The target is an acyltransferase from Eubacteriales, and the sequence shown may be only one domain of it.

Target sequence: MNVFGLFKRIAIRIKKKIFIKGFKSFDKSSAIGKIGFGDTCEIVGKHNIIIGHNTWIGPNSELLVYDSHFEEKLNSNLSFGDNVRVQCRARITCAGNITIGNDVLFGPDVFVTDHNHGMDPTIEGGYSPRDIIVKDVTIEEGCWVGQRVCVLPGVTIGKHSIIGANSVVTKNIPPYSIAVGSPAKVVKTWDFEKSKWVKVG

Starting binder, a 72-residue minibinder: SKGIKMSDDDMKEIEKIAAGFKKIEAAMKKALEFMESQGLEETKAYKFLKNTYDSLKRMIAILLAPTVDWNQ

Modelled complex:
Amino acid sequence: MNVFGLFKRIAIRIKKKIFIKGFKSFDKSSAIGKIGFGDTCEIVGKHNIIIGHNTWIGPNSELLVYDSHFEEKLNSNLSFGDNVRVQCRARITCAGNITIGNDVLFGPDVFVTDHNHGMDPTIEGGYSPRDIIVKDVTIEEGCWVGQRVCVLPGVTIGKHSIIGANSVVTKNIPPYSIAVGSPAKVVKTWDFEKSKWVKVG
Amino acid sequence: SKGIKMSDDDMKEIEKIAAGFKKIEAAMKKALEFMESQGLEETKAYKFLKNTYDSLKRMIAILLAPTVDWNQ
């Protein structure tokens, strides 16, 4: 190996260590060979992000975790469990607590947010970005969140549920459920006795 | 272009490390200039030092790049 080849490897190793070190927690299994991020990801607030075992965040994804909103300090935390797969172009905006459980699969272009601005229409001067309303989001283990799904503030998606593509999740989804639409509604639940998905209602 | 973008905080830490390497680079540059003033450019020692110096400069450029490509 020539001198430049050795120095190049050293430089890359230094940058990899610094990148990983900046996370609140980063499981080493998500950095074997390549780091568990695809190309061109944007990460804000890395010190508030936890990456679990064998988790992959696909290319062009945005993890935006805020420390403050104007002058107000926030206590934000974005946590990914083990074996999470984000295919690509996810956008996750976090001003409170967003928890992604183990074995969650995100299709392309999923949007998750835990905050809004104030919606009082009577405030003089119109809607203001200075107001912030934070409601935690939880996506429990084993969920499959389809492509172009939006998960809105305050939602819990119960374990092993499926959210159909292009859905807007505005309310909690029970476990072992298939929900679709805008707003998303449960259309099937898992029948444990029959071992199959059955239509509701 | 491609690769994972290093954060501003990451780059601040990298810049501190690069400053250390830049001090070594400067010392190597002075040693090369001295050997040049003595007409030693054709020696094995000069050629080795020159190659190492050039390699260190390229390494520093890689460190200070705002992205990193894990596929090298």

The structures and binding effects described here, however plausible, are computed predictions and not measurements.

## Round 1: Ile14His + Ser55Glu + Met59Thr

Three mutations were made together in the binder's two helices. Ile14, on the first helix, packed against the target's Lys15 and Ile18. On the second helix, Ser55 sat against the target's Val3, Phe4 and Phe7, and its side chain hydrogen-bonded to the backbone of Phe4. Met59, one turn further along, covered Phe7.

The triple mutant was far inferior by the score, so the starting design remained the baseline. The model could not place any of the three new side chains reliably, so their contacts are unknown. A likely reason is polarity: all three mutations put a more polar or charged group where the target offers mostly greasy side chains. The round cannot say which one did the most harm.

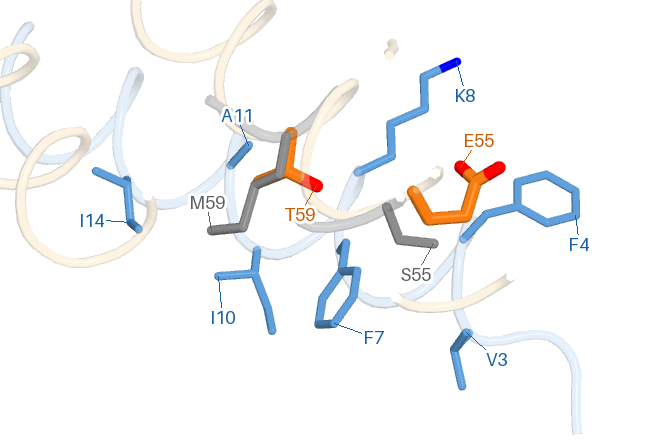
Ser55Glu and Met59Thr near the target's Val3, Phe4, Phe7 and Ala11, with the old side chains in gray, the new ones in orange and the target's residues in blue. Only one of the repeated predictions is pictured each time, with dashes for its possible hydrogen bonds; the text goes by what most predictions agree on, which may be fewer bonds.

## Round 2: Leu63Ile

Leu63 lies at the end of the second helix. Its side chain packed on the target's Ala11 and Ile14, while its backbone hydrogen-bonded to the target's Lys15.

Predicted binding was essentially unchanged, and the baseline stayed in place. Ile63 kept Ala11 and the backbone bond to Lys15 but let go of Ile14. Elsewhere, the binder's Phe21 picked up Ile14, and the binder's Ile17 reached the target's Ile18. Leucine and isoleucine are equal in size and equally greasy, which probably explains why the swap cost so little.

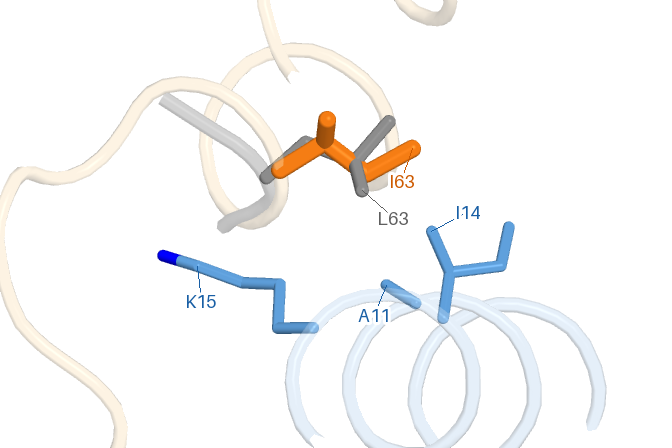
Leu63Ile beside the target's Ala11, Ile14 and Lys15.

## Round 3: Glu13Lys + Leu63Tyr

Glu13, on the first helix, packed on the target's Ile18 and formed a salt bridge with its Lys21. Leu63 was again the leucine resting on Ala11 and Ile14, since the previous mutation was not carried forward.

Predicted affinity was much lower, and the baseline did not move. Neither new side chain had a dependable modelled position. Lys13 would put a positive charge where a negative one had paired with Lys21, so repulsion is a reasonable suspicion. Tyr63 is also bulkier and more polar than leucine, and the two effects cannot be separated here.

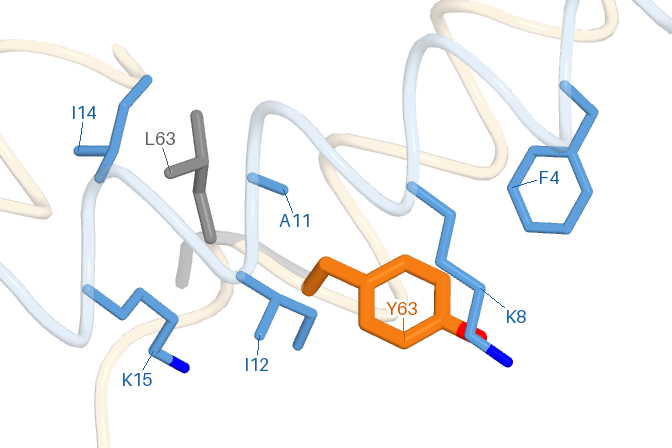
Leu63Tyr, laid onto the earlier design's pose, near the target's Ala11, Ile14 and Lys15.

## Round 4: Gly3Asp + Ile17Met

Gly3 sits in the loop before the first helix, where its backbone paired with the backbone of the target's Thr40 through a hydrogen bond. Ile17, on the first helix, packed on the target's Ile14.

By the score, this pair was far inferior to the baseline, which was kept. Met17 still packed on Ile14, but Asp3 made only slight contact with Asp39 and Thr40, and the backbone bond was gone. The neighboring Ile4 also lost Phe37. Trp70 shifted, gaining Ile20 and a backbone hydrogen bond to Lys16 while losing Ile35. Placing a negative charge beside the target's Asp39 probably hurt, although Ile17Met was not tested separately.

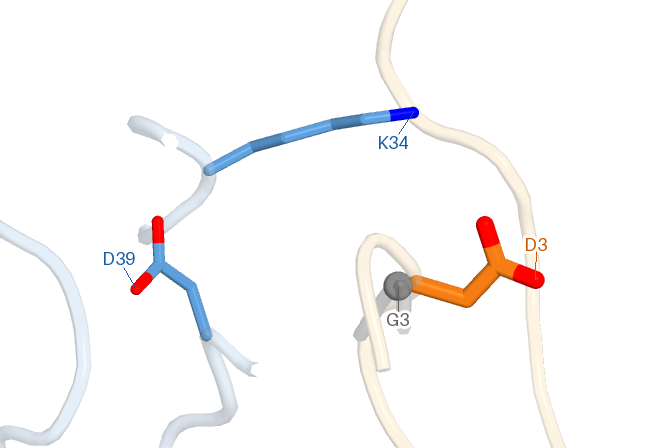
Gly3Asp near the target's Lys34 and Asp39.

## Round 5: Ile14Leu

This round returned to Ile14, which packed on the target's Lys15 and Ile18, and changed it alone.

The score put the variant level with the baseline, which stayed as it was. Leu14 held both of the old contacts. Two others disappeared: the binder's Ile17 no longer packed on the target's Ile14, and Leu63's backbone no longer bonded to Lys15. The like-for-like greasy swap presumably preserved what mattered at this position.

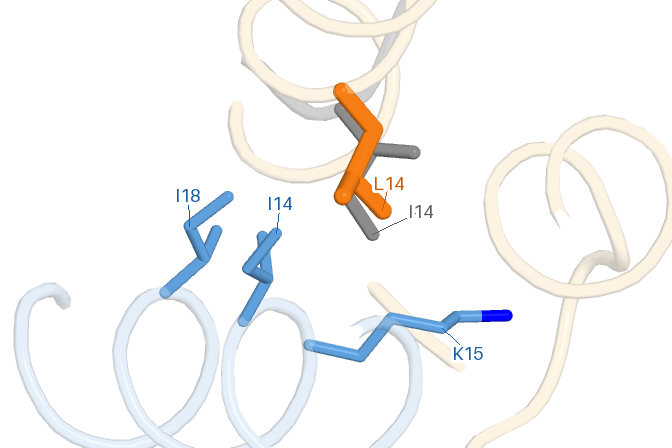
Ile14Leu against the target's Ile14, Lys15 and Ile18.

## Round 6: Lys2Arg + Asp10Glu

Lys2, in the opening loop, only grazed the target's Asp39. Asp10, at the start of the first helix, packed on Ile18 and formed a salt bridge with Lys46.

Predicted binding improved, and the double mutant became the new baseline. Arg2 still made only passing contact, now with Asp39 and Thr40. Glu10 kept Ile18 and the salt bridge and added Phe19. Around them, Gly3's backbone gained a hydrogen bond to Asp39, Met6 reached Ile18 and Val68 reached Lys16. Glutamate keeps aspartate's charge on a longer side chain, which may explain the extra packing, but the two mutations were not tested apart.

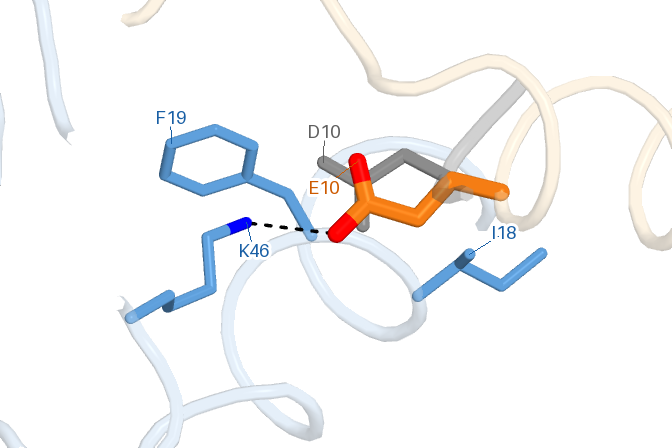
Asp10Glu near the target's Ile18, Phe19 and Lys46.

## Round 7: Met59Phe

In the new baseline, Met59 on the second helix packed on the target's Phe7, Ile10 and Ala11. The mutation exchanged a flexible greasy side chain for a rigid aromatic one.

The result was inferior by the score, though not drastically so, and the baseline was retained. Phe59 touched the same three residues. The losses were next door: Thr52 came away from Phe7, while Ser55 lost both Val3 and its side-chain hydrogen bond to the backbone of Phe4. The larger ring may have disturbed this neighboring stretch of helix.

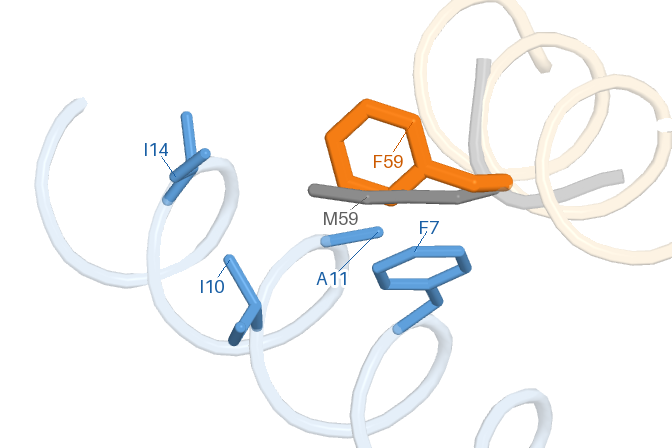
Met59Phe among the target's Phe7, Ile10, Ala11 and Ile14.

## Round 8: Ile4Phe + Met6Phe + Asp69Tyr

All three positions lie in loops. Ile4 packed on the target's Phe19, Phe37, Cys41 and Ile43, and Met6 on Lys15, Ile18 and Phe19. Asp69, near the end of the chain, sat close to the target's Asp39, a pairing of like charges.

Predicted affinity fell steeply, and the baseline was unchanged. Phe6 kept all of Met6's contacts. Phe4, however, lost Phe37 and Ile43 while gaining Thr40, and Tyr69 found no lasting partner. Both of Gly3's backbone hydrogen bonds, to Asp39 and Thr40, were also lost. The bulk of Phe4, right beside Gly3, is one possible cause, but the three mutations cannot be told apart.

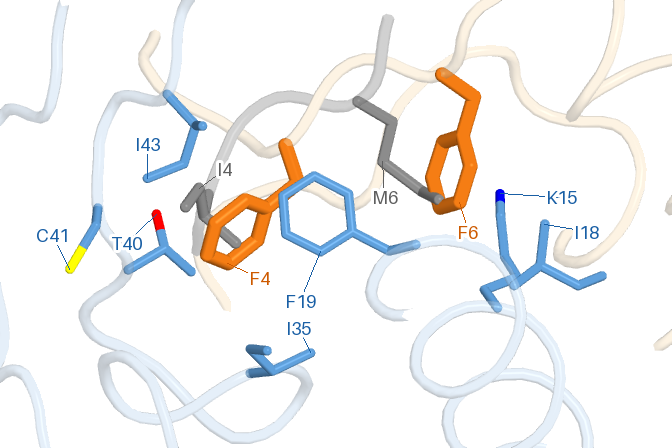
Ile4Phe and Met6Phe near the target's Lys15, Ile18, Phe19, Cys41 and Ile43.

## Round 9: Leu56Ile + Leu63Ile + Val68Glu

Leu56, on the second helix, packed on the target's Phe7. Leu63 covered Ala11 and Ile14 and made its backbone bond to Lys15. Val68, in the closing loop, packed on Lys15, Lys16 and Phe19.

This trio was predicted to bind far worse, leaving the baseline where it was. Ile56 still met Phe7, and Ile63 behaved much as in Round 2. Glu68 formed a new salt bridge with Lys15 but gave up Lys16 and Phe19, and Thr67's backbone bond to Lys15 vanished. Since Leu63Ile alone had been neutral, suspicion falls on the other two, perhaps chiefly on putting a charge where a greasy side chain had been.

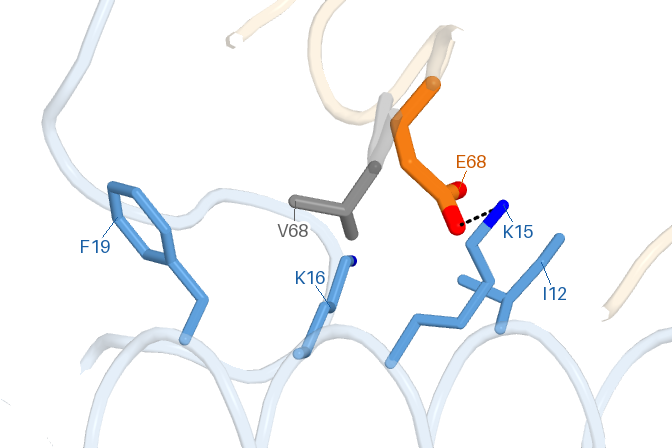
Val68Glu near the target's Lys15, Lys16 and Phe19.

## Round 10: Trp70Pro

Trp70, in the closing loop, packed broadly on the target's Lys16, Phe19, Ile20, Gly36 and Phe37. Its side chain also hydrogen-bonded to the backbone of Ile35. The mutation replaced it with a much smaller residue.

The variant was superior by the score and became the baseline. Pro70 packed only on Ile35 and Asp39, and Asp69 no longer sat close to Asp39. The contacts do not explain this gain: far more were lost than made. Because the mutation was made alone, though, the predicted improvement belongs to it.

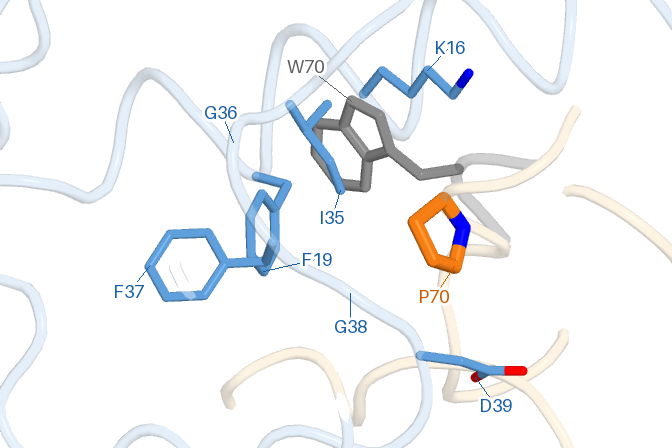
Trp70Pro near the target's Lys16, Phe19, Ile35, Phe37 and Asp39.

## Round 11: Gly3Leu + Ile4His

Gly3 now made two backbone hydrogen bonds, one to Asp39 and one to the backbone of Thr40. Beside it, Ile4 packed on Phe19, Phe37 and Cys41.

Predicted binding was sharply reduced, so the baseline held. Leu3 had no stable contact with the target, and both of Gly3's bonds were gone. His4 kept Phe19 and Cys41, lost Phe37, and gained side-chain hydrogen bonds to the backbones of Gly38 and Cys41. Those new bonds evidently did not make up for the damage. Glycine has no side chain, so any replacement adds bulk at a close approach, a plausible reason for at least part of the drop.

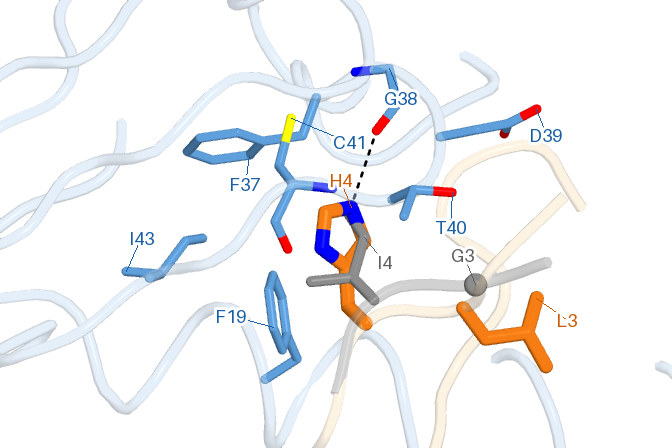
Gly3Leu and Ile4His near the target's Phe19, Phe37, Asp39, Thr40 and Cys41.

## Round 12: Ala65Asn

Ala65 sits in the loop just after the second helix, where its backbone hydrogen-bonded to the target's Lys15.

No real difference in predicted affinity appeared, and the baseline was kept. Asn65 made the same backbone bond, while Leu63's own backbone bond to Lys15 was lost. A contact made through the backbone can survive a change of side chain, which fits the neutral result.

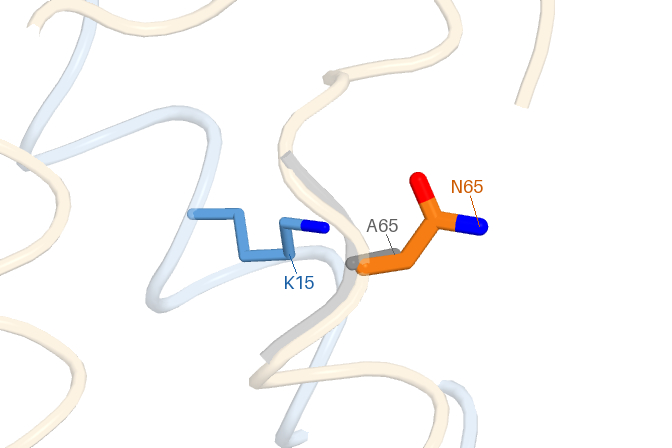
Ala65Asn beside the target's Lys15.

## Round 13: Arg2Asn + Lys5Arg

Both residues belong to the opening loop and lay at the edge of the interface. Arg2 brushed the target's Asp39, and Lys5 brushed Cys41.

The score hardly separated the double mutant from the baseline, which stayed. Asn2 made slight contact with Asp39 and Thr40, and Arg5 had no steady partner. With so little contact to begin with, there was probably little to lose, even when position 2 gave up its positive charge.

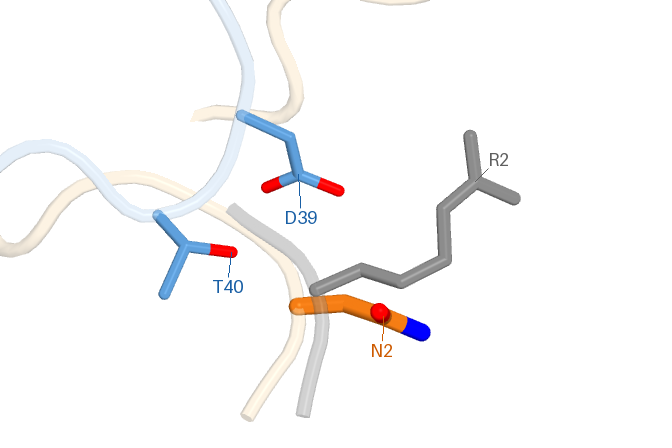
Arg2Asn near the target's Asp39 and Thr40.

## Round 14: Thr52Leu

Thr52, near the start of the second helix, packed on the target's Val3 and Phe7. Leucine is larger and fully greasy.

Predicted binding did not change appreciably, nor did the baseline. Leu52 held on to Val3 but lost Phe7. The extra greasy surface may have offset that loss, leaving no net benefit.

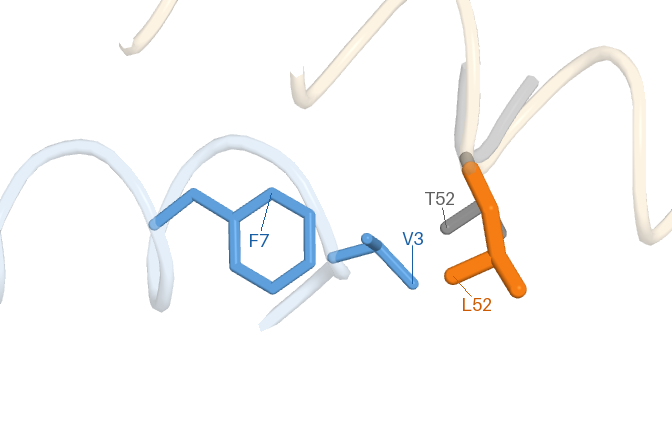
Thr52Leu near the target's Val3 and Phe7.

## Round 15: Met6Phe + Ser7Thr + Ala65Asn

Met6 packed on the target's Lys15, Ile18 and Phe19. Ser7, next to it, had no steady contact, and Ala65 made its backbone bond to Lys15.

The combination was superior by the score and became the baseline. Phe6 kept all three partners, Thr7 lightly touched Lys46, and Asn65 preserved the backbone bond. Val68 gained Ile35, although Asp69 again came close to the like-charged Asp39, and Ile14 lost Lys15. An aromatic ring suits the greasy surface of Ile18 and Phe19, but the credit cannot be assigned: Ala65Asn had been neutral alone, and the other two were never isolated.

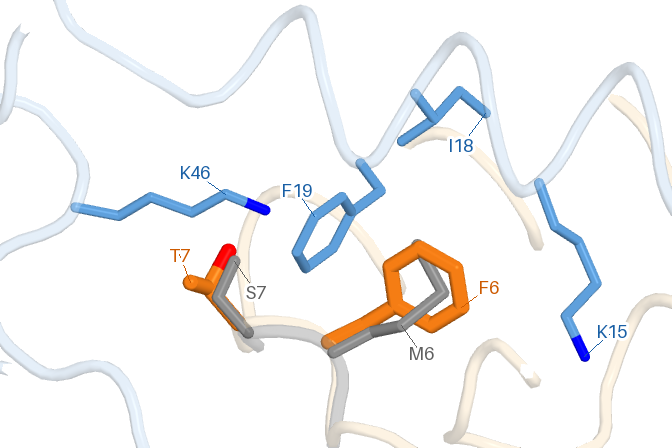
Met6Phe and Ser7Thr near the target's Lys15, Ile18, Phe19 and Lys46.

## Round 16: Gly3Arg + Thr52Arg

Gly3 still carried its two backbone hydrogen bonds, to Asp39 and Thr40, and Thr52 packed on Phe7.

Predicted affinity was far lower, and the baseline stood. Arg3 barely met Thr40, and both backbone bonds were lost, as was Ile4's packing on Phe19. Arg52 moved from Phe7 to Val3. Arginine's bulk at position 3 is a likely contributor, since its charge should have suited Asp39, but Thr52Arg may share the blame.

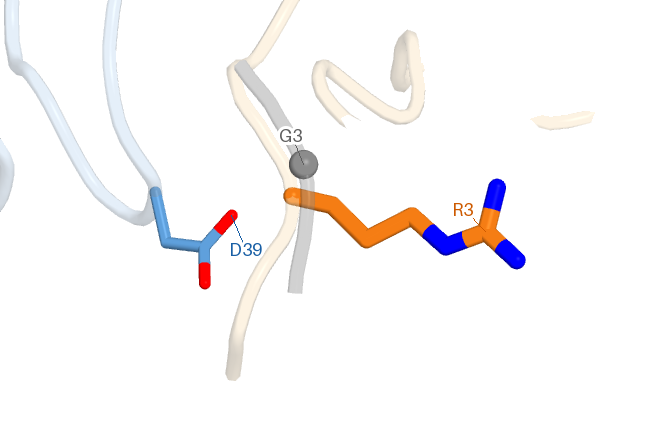
Gly3Arg beside the target's Asp39.

## The final design

The best design was the Round 15 variant, predicted to bind far better than the starting binder. It carries Lys2Arg, Met6Phe, Ser7Thr, Asp10Glu, Ala65Asn and Trp70Pro.

Final binder: SRGIKFTDDEMKEIEKIAAGFKKIEAAMKKALEFMESQGLEETKAYKFLKNTYDSLKRMIAILLNPTVDPNQ

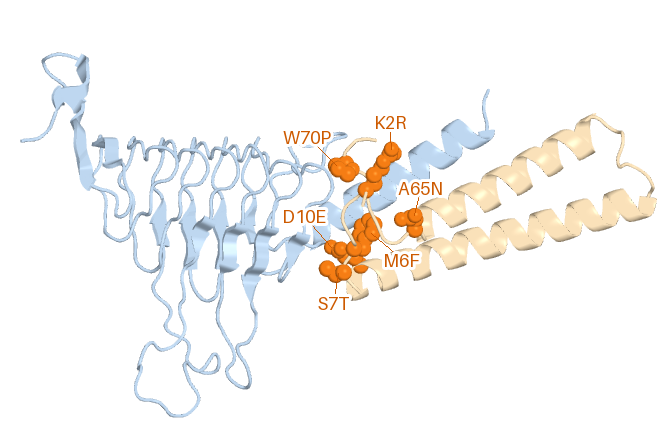
The whole final complex, with the target in pale blue, the binder in pale orange and the side chains that differ from the start as orange spheres.

## What this target wants from a binder

The predictions favor a greasy face on both helices. Binder positions 14, 56, 59 and 63 meet the target's Phe7, Ala11, Ile14 and Ile18. Leucine and isoleucine were interchangeable at 14 and 63, whereas phenylalanine at 59 was worse. Polar or bulkier choices at 14, 59 and 63 appeared only in combinations that failed badly in the model, so they are best treated as risks.

Acids suit positions 10 and 13, which face the target's Lys46 and Lys21. Glutamate at 10 came with a gain, and lysine at 13 with a large loss, each alongside another mutation.

Position 3 favors glycine. Aspartate, leucine and arginine all accompanied large losses there, and each time the backbone bond to Thr40 was missing, though always with a second mutation present. Isoleucine is the safer choice at 4, while 6 accepts phenylalanine in a suitable background.

In the closing loop, the backbone bonds to Lys15 matter more than the side chain at 65. Position 68 seems to prefer a greasy residue to an acid. Proline at 70 is the clearest single gain, and a reminder that more contacts do not always mean better predicted binding.